# Mutations in a minibinder against an ankyrin repeat protein

The target was an ankyrin repeat domain-containing protein from unclassified Gemmatimonadota, and the sequence used may represent a single domain of it.

Target sequence: MEAAQEIFDVVRAGDVSRLQALLATNPGLANVRNDRGHSPVLIAQYHRRPEAVAALLAAGPDLDIFDAASVGRTERVAELLDRDPSLVNAYSSDGFYPLGLAAFFAHPDTVRLLLSRGADVAQVARNPMKVQPR

Starting sequence of the 80-residue minibinder: MSEEEEEAVKIVREFMESAAEALLELFDELSKKKKESLINQVEAIFDRPIEYFSEYLSEDKIEELKEEKKEIIDALRKLV

Co-folded model of the target and the binder:
Amino acid sequence: MEAAQEIFDVVRAGDVSRLQALLATNPGLANVRNDRGHSPVLIAQYHRRPEAVAALLAAGPDLDIFDAASVGRTERVAELLDRDPSLVNAYSSDGFYPLGLAAFFAHPDTVRLLLSRGADVAQVARNPMKVQPR
Amino acid sequence: MSEEEEEAVKIVREFMESAAEALLELFDELSKKKKESLINQVEAIFDRPIEYFSEYLSEDKIEELKEEKKEIIDALRKLV
């Protein structure tokens, strides 16, 4: 099984021992994205796998603003916005945006930061595009 | 119910409860307009976990979770 494909399976299952072994071999696996644009961090969040989230973050991934908002890394969000303020209202490829992710994953401090940096309170999630087979 | 369905239902309910609690923590800091807008954002995004887990959920459970979402969102709006 390809290691990039396997990391999503082990994160979904919460198999922290196998996850740590994969990351020890290749820490960059924490940064890959699946067919739908999801990171392993986002998948771990959806499956409520906090030990998997901790292991992924310990590998030192280069969190983008969507992943940072989803895990409540408020200082990382601030760093990214200091470098590129336009990220505050950006959409990910799967239609998420930083304020919505921080609110949905219950990170009030990150919500406060995003609002202070001009997050658009009228912004709404976009529906994922339905992709026809092929 | 299957074990996979029970876990999916539990996860979706935990997301709904956690998001509502986070919004309530912020309420005293937000204007009425910002409260309404943030509630609308959570409502709009909240179908995503139901859709993500839909392969593990019966149609009856999907409708039950959507009704629970509506009840939570309506309760939050009454507090605005």

The site spanned helices and loops of the target. Its middle was largely nonpolar and included F96, L99, A103, F104 and F105. On one side lay P108, V111, R112 and a loop bearing V121, and on the other lay Y46, H47 and R48. The binder met this surface with helices 1 and 2. Both chains had an arginine at position 48, distinguished here as binder R48 and target R48.

All structures and outcomes came from computational prediction, and none was confirmed by experiment. Each trial was built on and compared with the running best, which was initially the starting design.

## Helix 1 at target P108 and R112, and helix 2 at target F96

Trial 1 combined the mutations L26->Y in helix 1 and R48->D in helix 2, and the variant ranked lower. Binder L26 had rested against target P108, V111 and R112. Binder R48 had lain against target F96 and P128 and formed hydrogen bonds to the target backbone, including that of D94. The variant could not be placed reliably, so its contacts were unknown. Tyrosine adds bulk, and an aspartate side chain cannot donate those hydrogen bonds, so either mutation could have been responsible.

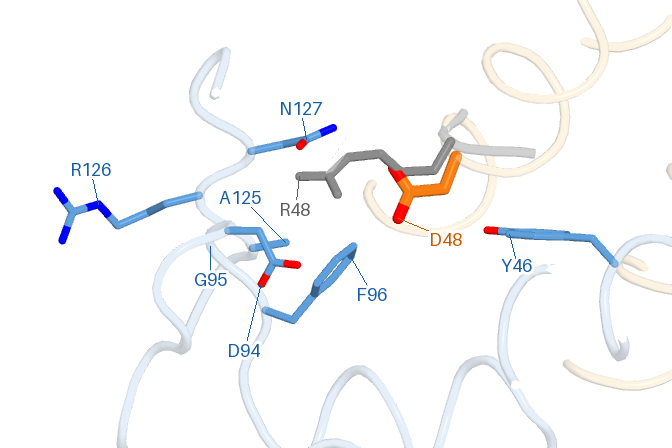
Binder R48->D is shown near target Y46, D94, F96 and R126, with the old side chain in gray, the new one in orange and target residues in blue. Only one of the repeated predictions is pictured each time, with dashes for its possible hydrogen bonds; the description keeps to bonds found in a majority of the models.

In trial 2, E25->Y in helix 1 was predicted to diminish binding. The binder's glutamate had contacted target P108 and formed a salt bridge with target R112. No dependable complex emerged with tyrosine, but a neutral ring cannot supply that charge pairing, which plausibly accounted for the decline.

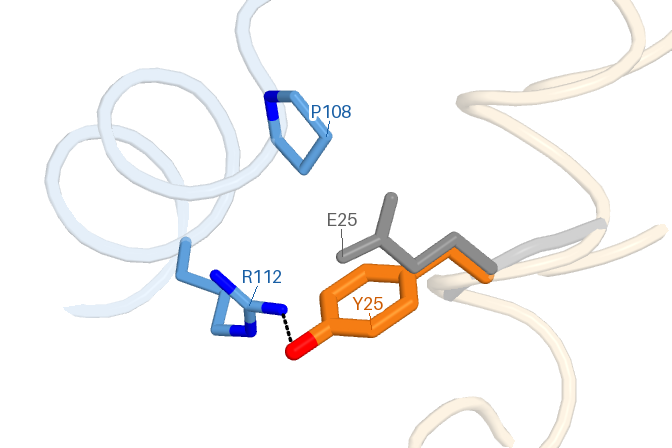
Binder E25->Y is shown beside target P108 and R112.

Trial 3 introduced L26->E, which came out behind in the prediction. The position of this binder on the target was uncertain. In the original arrangement, glutamate might have reached target R112, but it would also have put a charge against the nonpolar P108 and V111 that leucine had covered. The cost of stripping water from that charge probably outweighed any attraction.

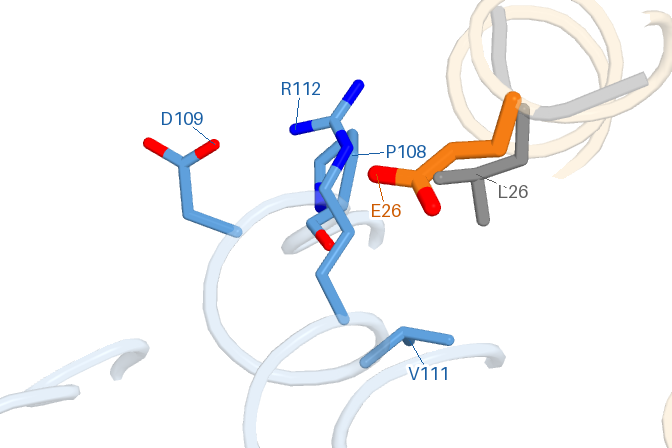
Binder L26->E is laid onto the earlier design's pose, with target P108, D109, V111 and R112.

With E29->Q in helix 1, tested in trial 4, predicted binding was reduced. Binder E29 had lain along target R112 and formed a salt bridge with it. Glutamine keeps nearly the same shape without the charge. Although the new contacts could not be established, the result therefore suggested that the negative charge itself mattered.

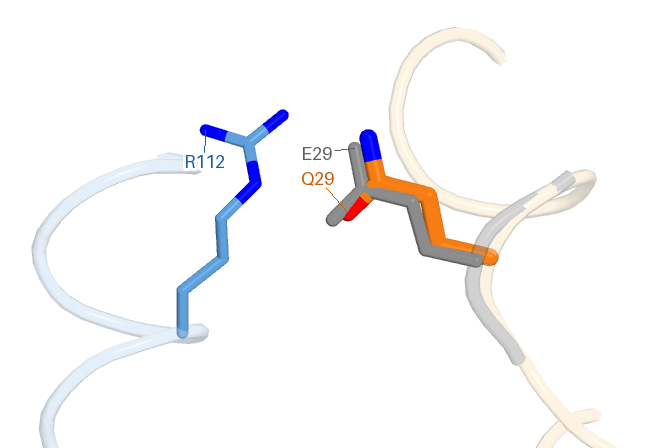
Binder E29->Q is superimposed on the earlier design's pose next to target R112.

The mutation in trial 5 was L26->F, and the design was predicted to bind worse. It yielded no trustworthy binding geometry. Phenylalanine preserves leucine's hydrophobicity but is larger and flatter, so the surface formed by target P108, V111 and R112 appeared to select for shape as well. That reading also fitted the tyrosine and glutamate variants at this position.

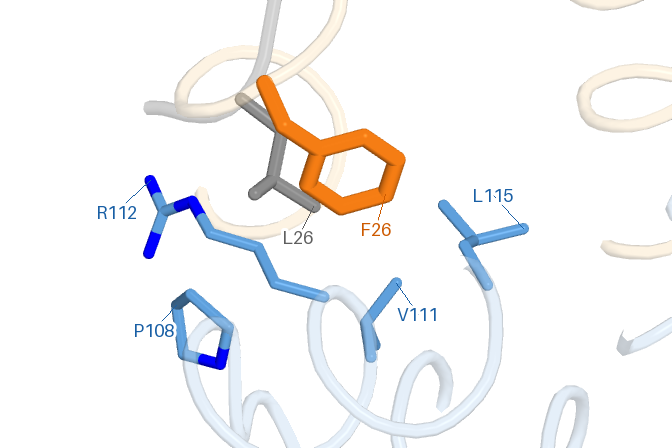
Binder L26->F is shown with target P108, V111, R112 and L115.

Trial 6 paired E29->R with I45->V and ranked lower. Binder E29 had been a charge partner for target R112, while binder I45, in helix 2, had sat on target F96, G100 and F104. Arginine could have repelled R112, and the shorter valine could have left a gap. Without a reliable model of the complex or a test of either mutation alone, these explanations could not be separated.

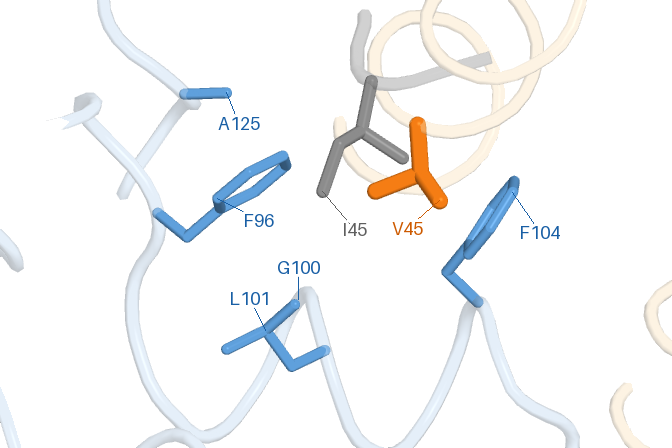
Binder I45->V is laid onto the earlier design's pose among target F96, G100, L101 and F104.

## The surface around target A103 and its flanks

In trial 7, A19->E in helix 1 came out behind in the prediction. The binder's alanine had only grazed target A103, F104 and A106, and the variant had no well-defined placement. A longer, charged side chain was probably hard to accommodate against this nonpolar patch, even though the residue it replaced had made little contact.

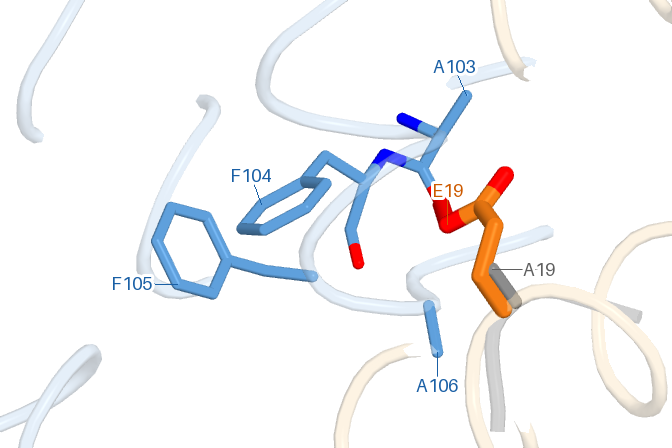
Binder A19->E is shown near target A103, F104, F105 and A106.

Trial 8 made the mutations E29->A and R48->L, which together were predicted to diminish binding. Alanine could not retain the salt bridge to target R112, nor could leucine retain binder R48's hydrogen bonds to the target backbone. The bound arrangement was unresolved. The outcome agreed with the earlier loss of charge at binder position 29 and gave no independent evidence about position 48.

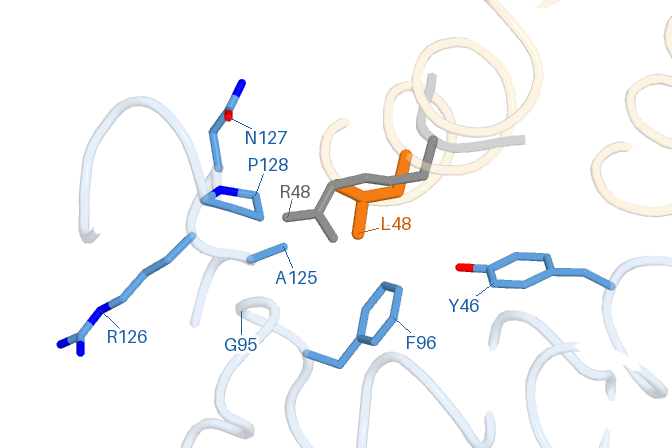
Binder R48->L is shown with target Y46, F96, R126 and P128.

For L38->N in helix 2, the subject of trial 9, predicted binding was reduced. Binder L38 had made only glancing contact with target L99 and V111, and the asparagine's contacts could not be assigned. A polar amide may have suited that hydrophobic setting poorly, or asparagine's low helix propensity may have unsettled the binder itself.

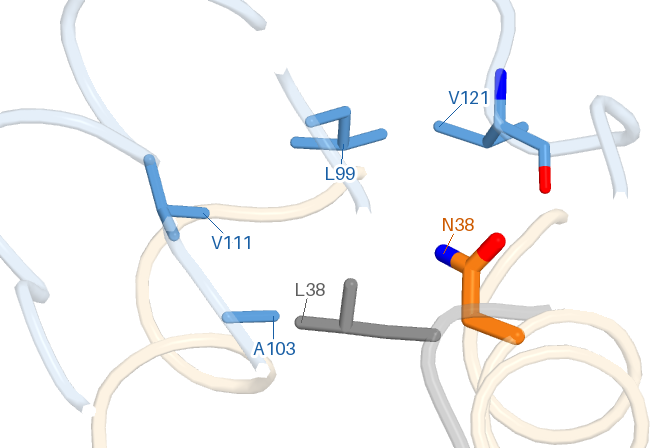
Binder L38->N is superimposed on the earlier design's pose, with target L99, A103, V111 and V121.

Trial 10 placed S18->W and E25->W in helix 1, and the design ranked lower. Binder S18 had lightly brushed target R48 and A106, while binder E25 had paired with target R112. The prediction did not settle on a bound arrangement. Loss of the salt bridge was a likely contributor, as with E25->Y, although crowding at position 18 was also possible. The starting design remained the running best.

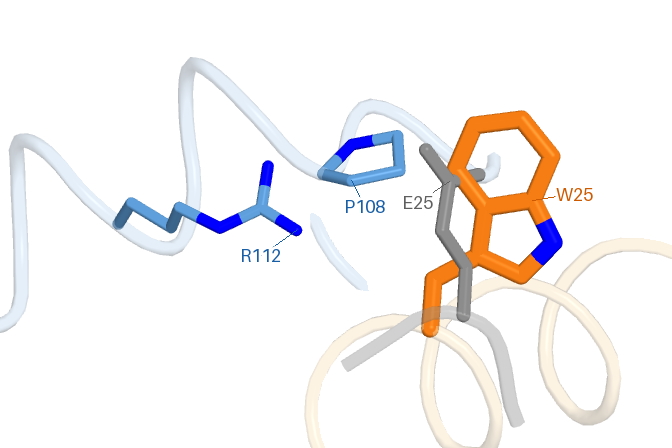
Binder E25->W is shown beside target P108 and R112.

## Helix 2 from target Y46 to the V121 loop

Trial 11 combined K33->R and Y52->F, both in helix 2, and predicted binding was greatly improved. Binder K33 had made no consistent target contact, whereas R33 just reached target V121 and A122. Binder Y52 had contacted target I43, Y46 and H47, with a hydrogen bond to H47. F52 gave up that bond, kept the packing and added target H38.

Between the mutated positions, binder Q41 exchanged a hydrogen bond to the backbone of target V121 for one to G100, and binder V42 gained contact with target A103. Binder R48 lost its bond to the backbone of target D94. These changes suggested that helix 2 had settled differently onto the nonpolar middle of the site, but neither mutation could be credited alone. Both were carried forward in the new running best.

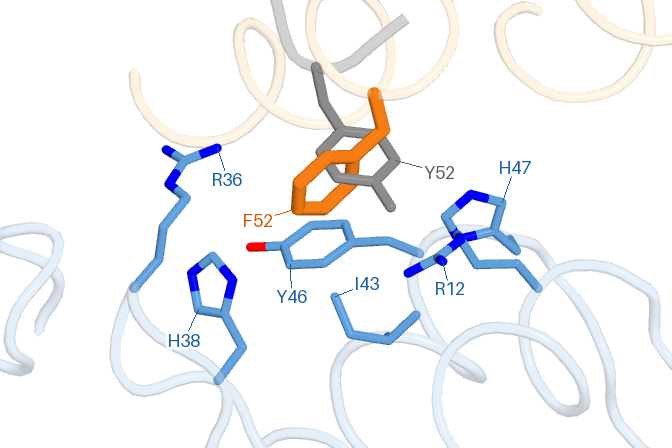
Binder Y52->F is shown with target R36, H38, I43, Y46 and H47.

In trial 12, the design carrying L23->F and R48->I was predicted to bind far worse. Binder L23, in helix 1, had been in marginal contact with target A103. In the running best, binder R48 lay against target Y46 and F96 and formed a salt bridge with D94, which isoleucine could not reproduce. No credible complex was obtained. Every replacement of binder R48 had thus accompanied a decline, but always alongside another mutation, and here the bulkier F23 might also have interfered.

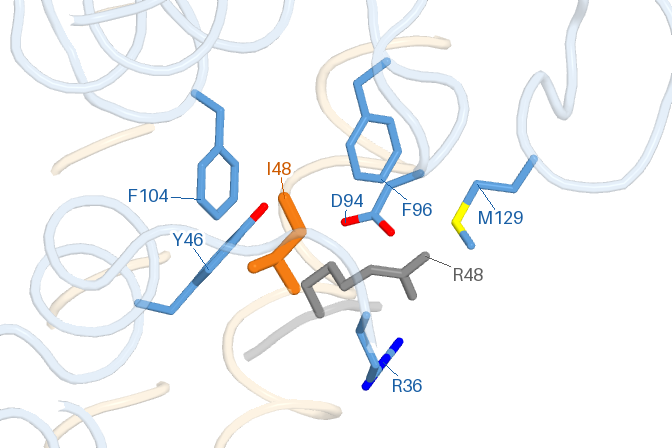
Binder R48->I is laid onto the earlier design's pose near target R36, Y46, D94 and F96.

Trial 13 tested K34->Q in helix 2, which was predicted to boost binding by a large margin. Binder K34 had contacted target L115 and V121, while Q34 retained only V121, so the contacts did not explain the gain. One possibility was that a neutral amide was better tolerated than a charge beside these hydrophobic residues. The mutation joined K33->R and Y52->F in the running best.

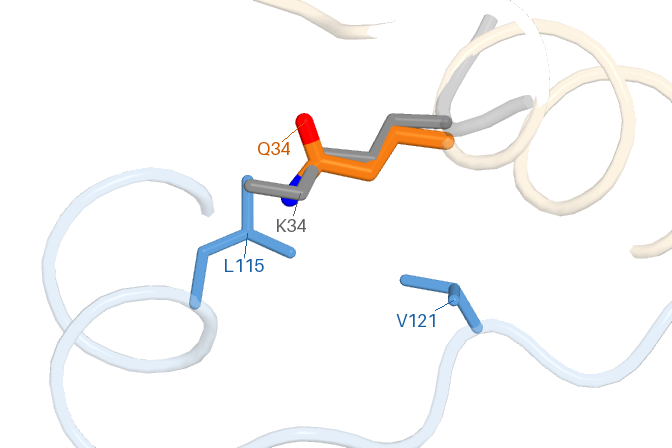
Binder K34->Q is shown next to target L115 and V121.

## The hydrophobic face from target L99 to P108

With A22->F in helix 1, the design in trial 14 ranked far lower. Binder A22 had fitted against target A106 and P108, and phenylalanine extended these contacts to A103, H107 and V111. However, binder E25 and L26 both lost contact with target P108, and the salt bridge from E25 to target R112 disappeared. The large ring appeared to gain its own contacts by displacing its neighbours from the target.

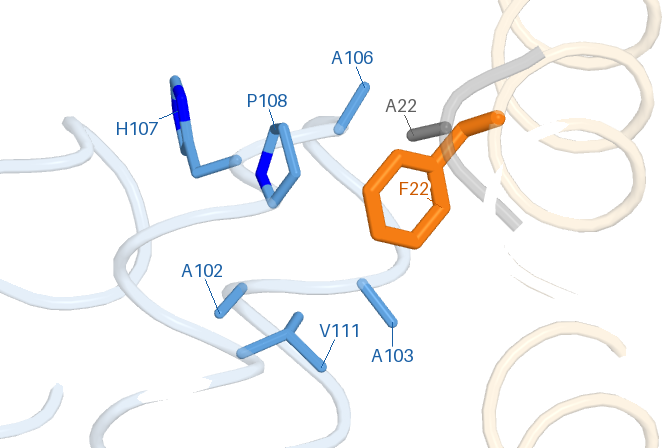
Binder A22->F is shown among target A103, A106, H107, P108 and V111.

Trial 15 introduced L38->I and left predicted binding essentially unchanged. Both side chains rested on target L99, and binder R33 gained contact with target A122 without evident benefit. Together with L38->N, this suggested that hydrophobic character mattered more here than the exact branching of the side chain. The running best kept leucine.

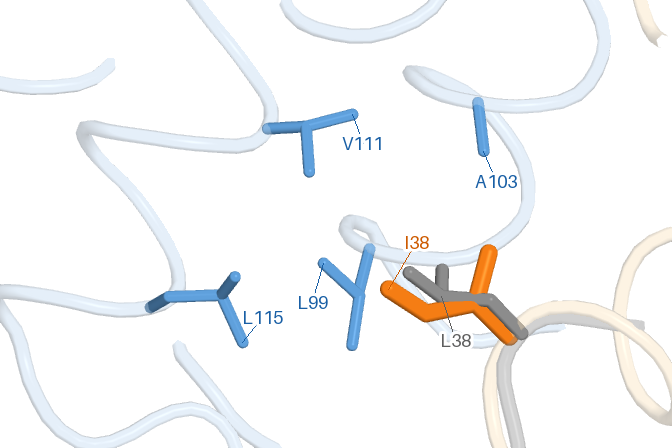
Binder L38->I is shown with target L99, A103, V111 and L115.

Trial 16 combined F15->R and A19->I in helix 1 and came out far behind in the prediction. Binder F15 had nestled among target Y46, R48, F104 and F105. Arginine still contacted F104 and F105 and added a hydrogen bond to the F104 backbone, but it lost Y46 and brought a positive charge close to target R48. Binder I19 touched target F104, as alanine had.

Elsewhere, binder L38 gained contact with target V111, while binder V42 lost target F104 and binder E51 lost its salt bridge with target R36. Charge repulsion and poorer aromatic packing at position 15 offered a plausible explanation, although added bulk at position 19 could not be excluded. Neither mutation was retained.

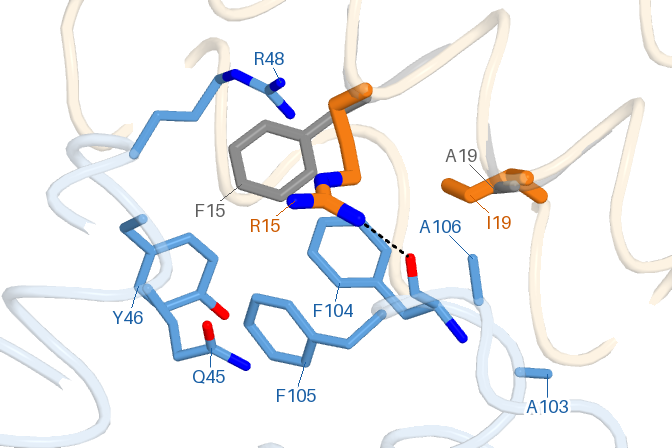
Binder F15->R and A19->I are shown with target Y46, R48, A103, F104 and F105.

## The interface as a whole

The best design overall was that of trial 13, carrying K33->R, K34->Q and Y52->F. It ranked far higher than the starting design, and its interface was predicted with confidence.

Final sequence: MSEEEEEAVKIVREFMESAAEALLELFDELSKRQKESLINQVEAIFDRPIEFFSEYLSEDKIEELKEEKKEIIDALRKLV

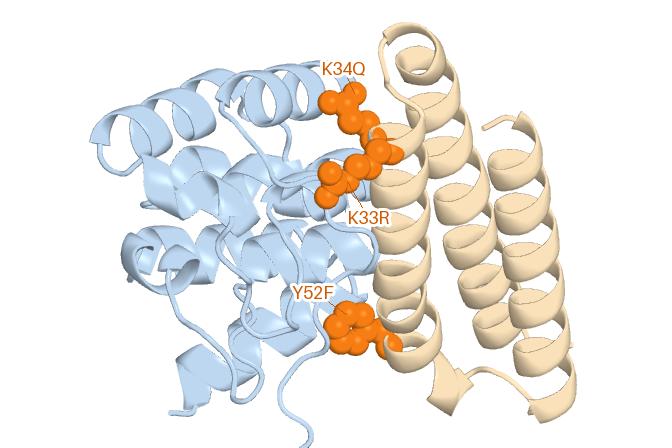
The whole final complex is shown with the target in pale blue, the binder in pale orange and the side chains that differ from the start as orange spheres.

The predictions favored a binder with a closely fitted hydrophobic centre and complementary charges around it. Binder F15, A19, V42, I45, F46 and P49 surrounded target F104 in the final model, although most were not tested individually. Near target P108, the preferred residues were a small alanine at binder position 22 and leucine at 26, with glutamates at 25 and 29 to pair with target R112. Binder position 38 accepted leucine or isoleucine against target L99. Further modelled salt bridges joined binder E14 to target R48, binder R48 to target D94 and binder E51 to target R36, though their separate contributions were not established.

Along helix 2, the predictions favored glutamine over lysine at position 34, beside target V121, and the combination of R33 with F52, whose ring lay against target H38, I43 and Y46. They disfavored aromatic bulk at binder positions 22 and 26, negative charge at 19 and 26, asparagine at 38 and loss of the acids facing target R112. On the weaker evidence of paired mutations, they also favored keeping an aromatic residue at binder position 15, isoleucine at 45 and arginine at 48.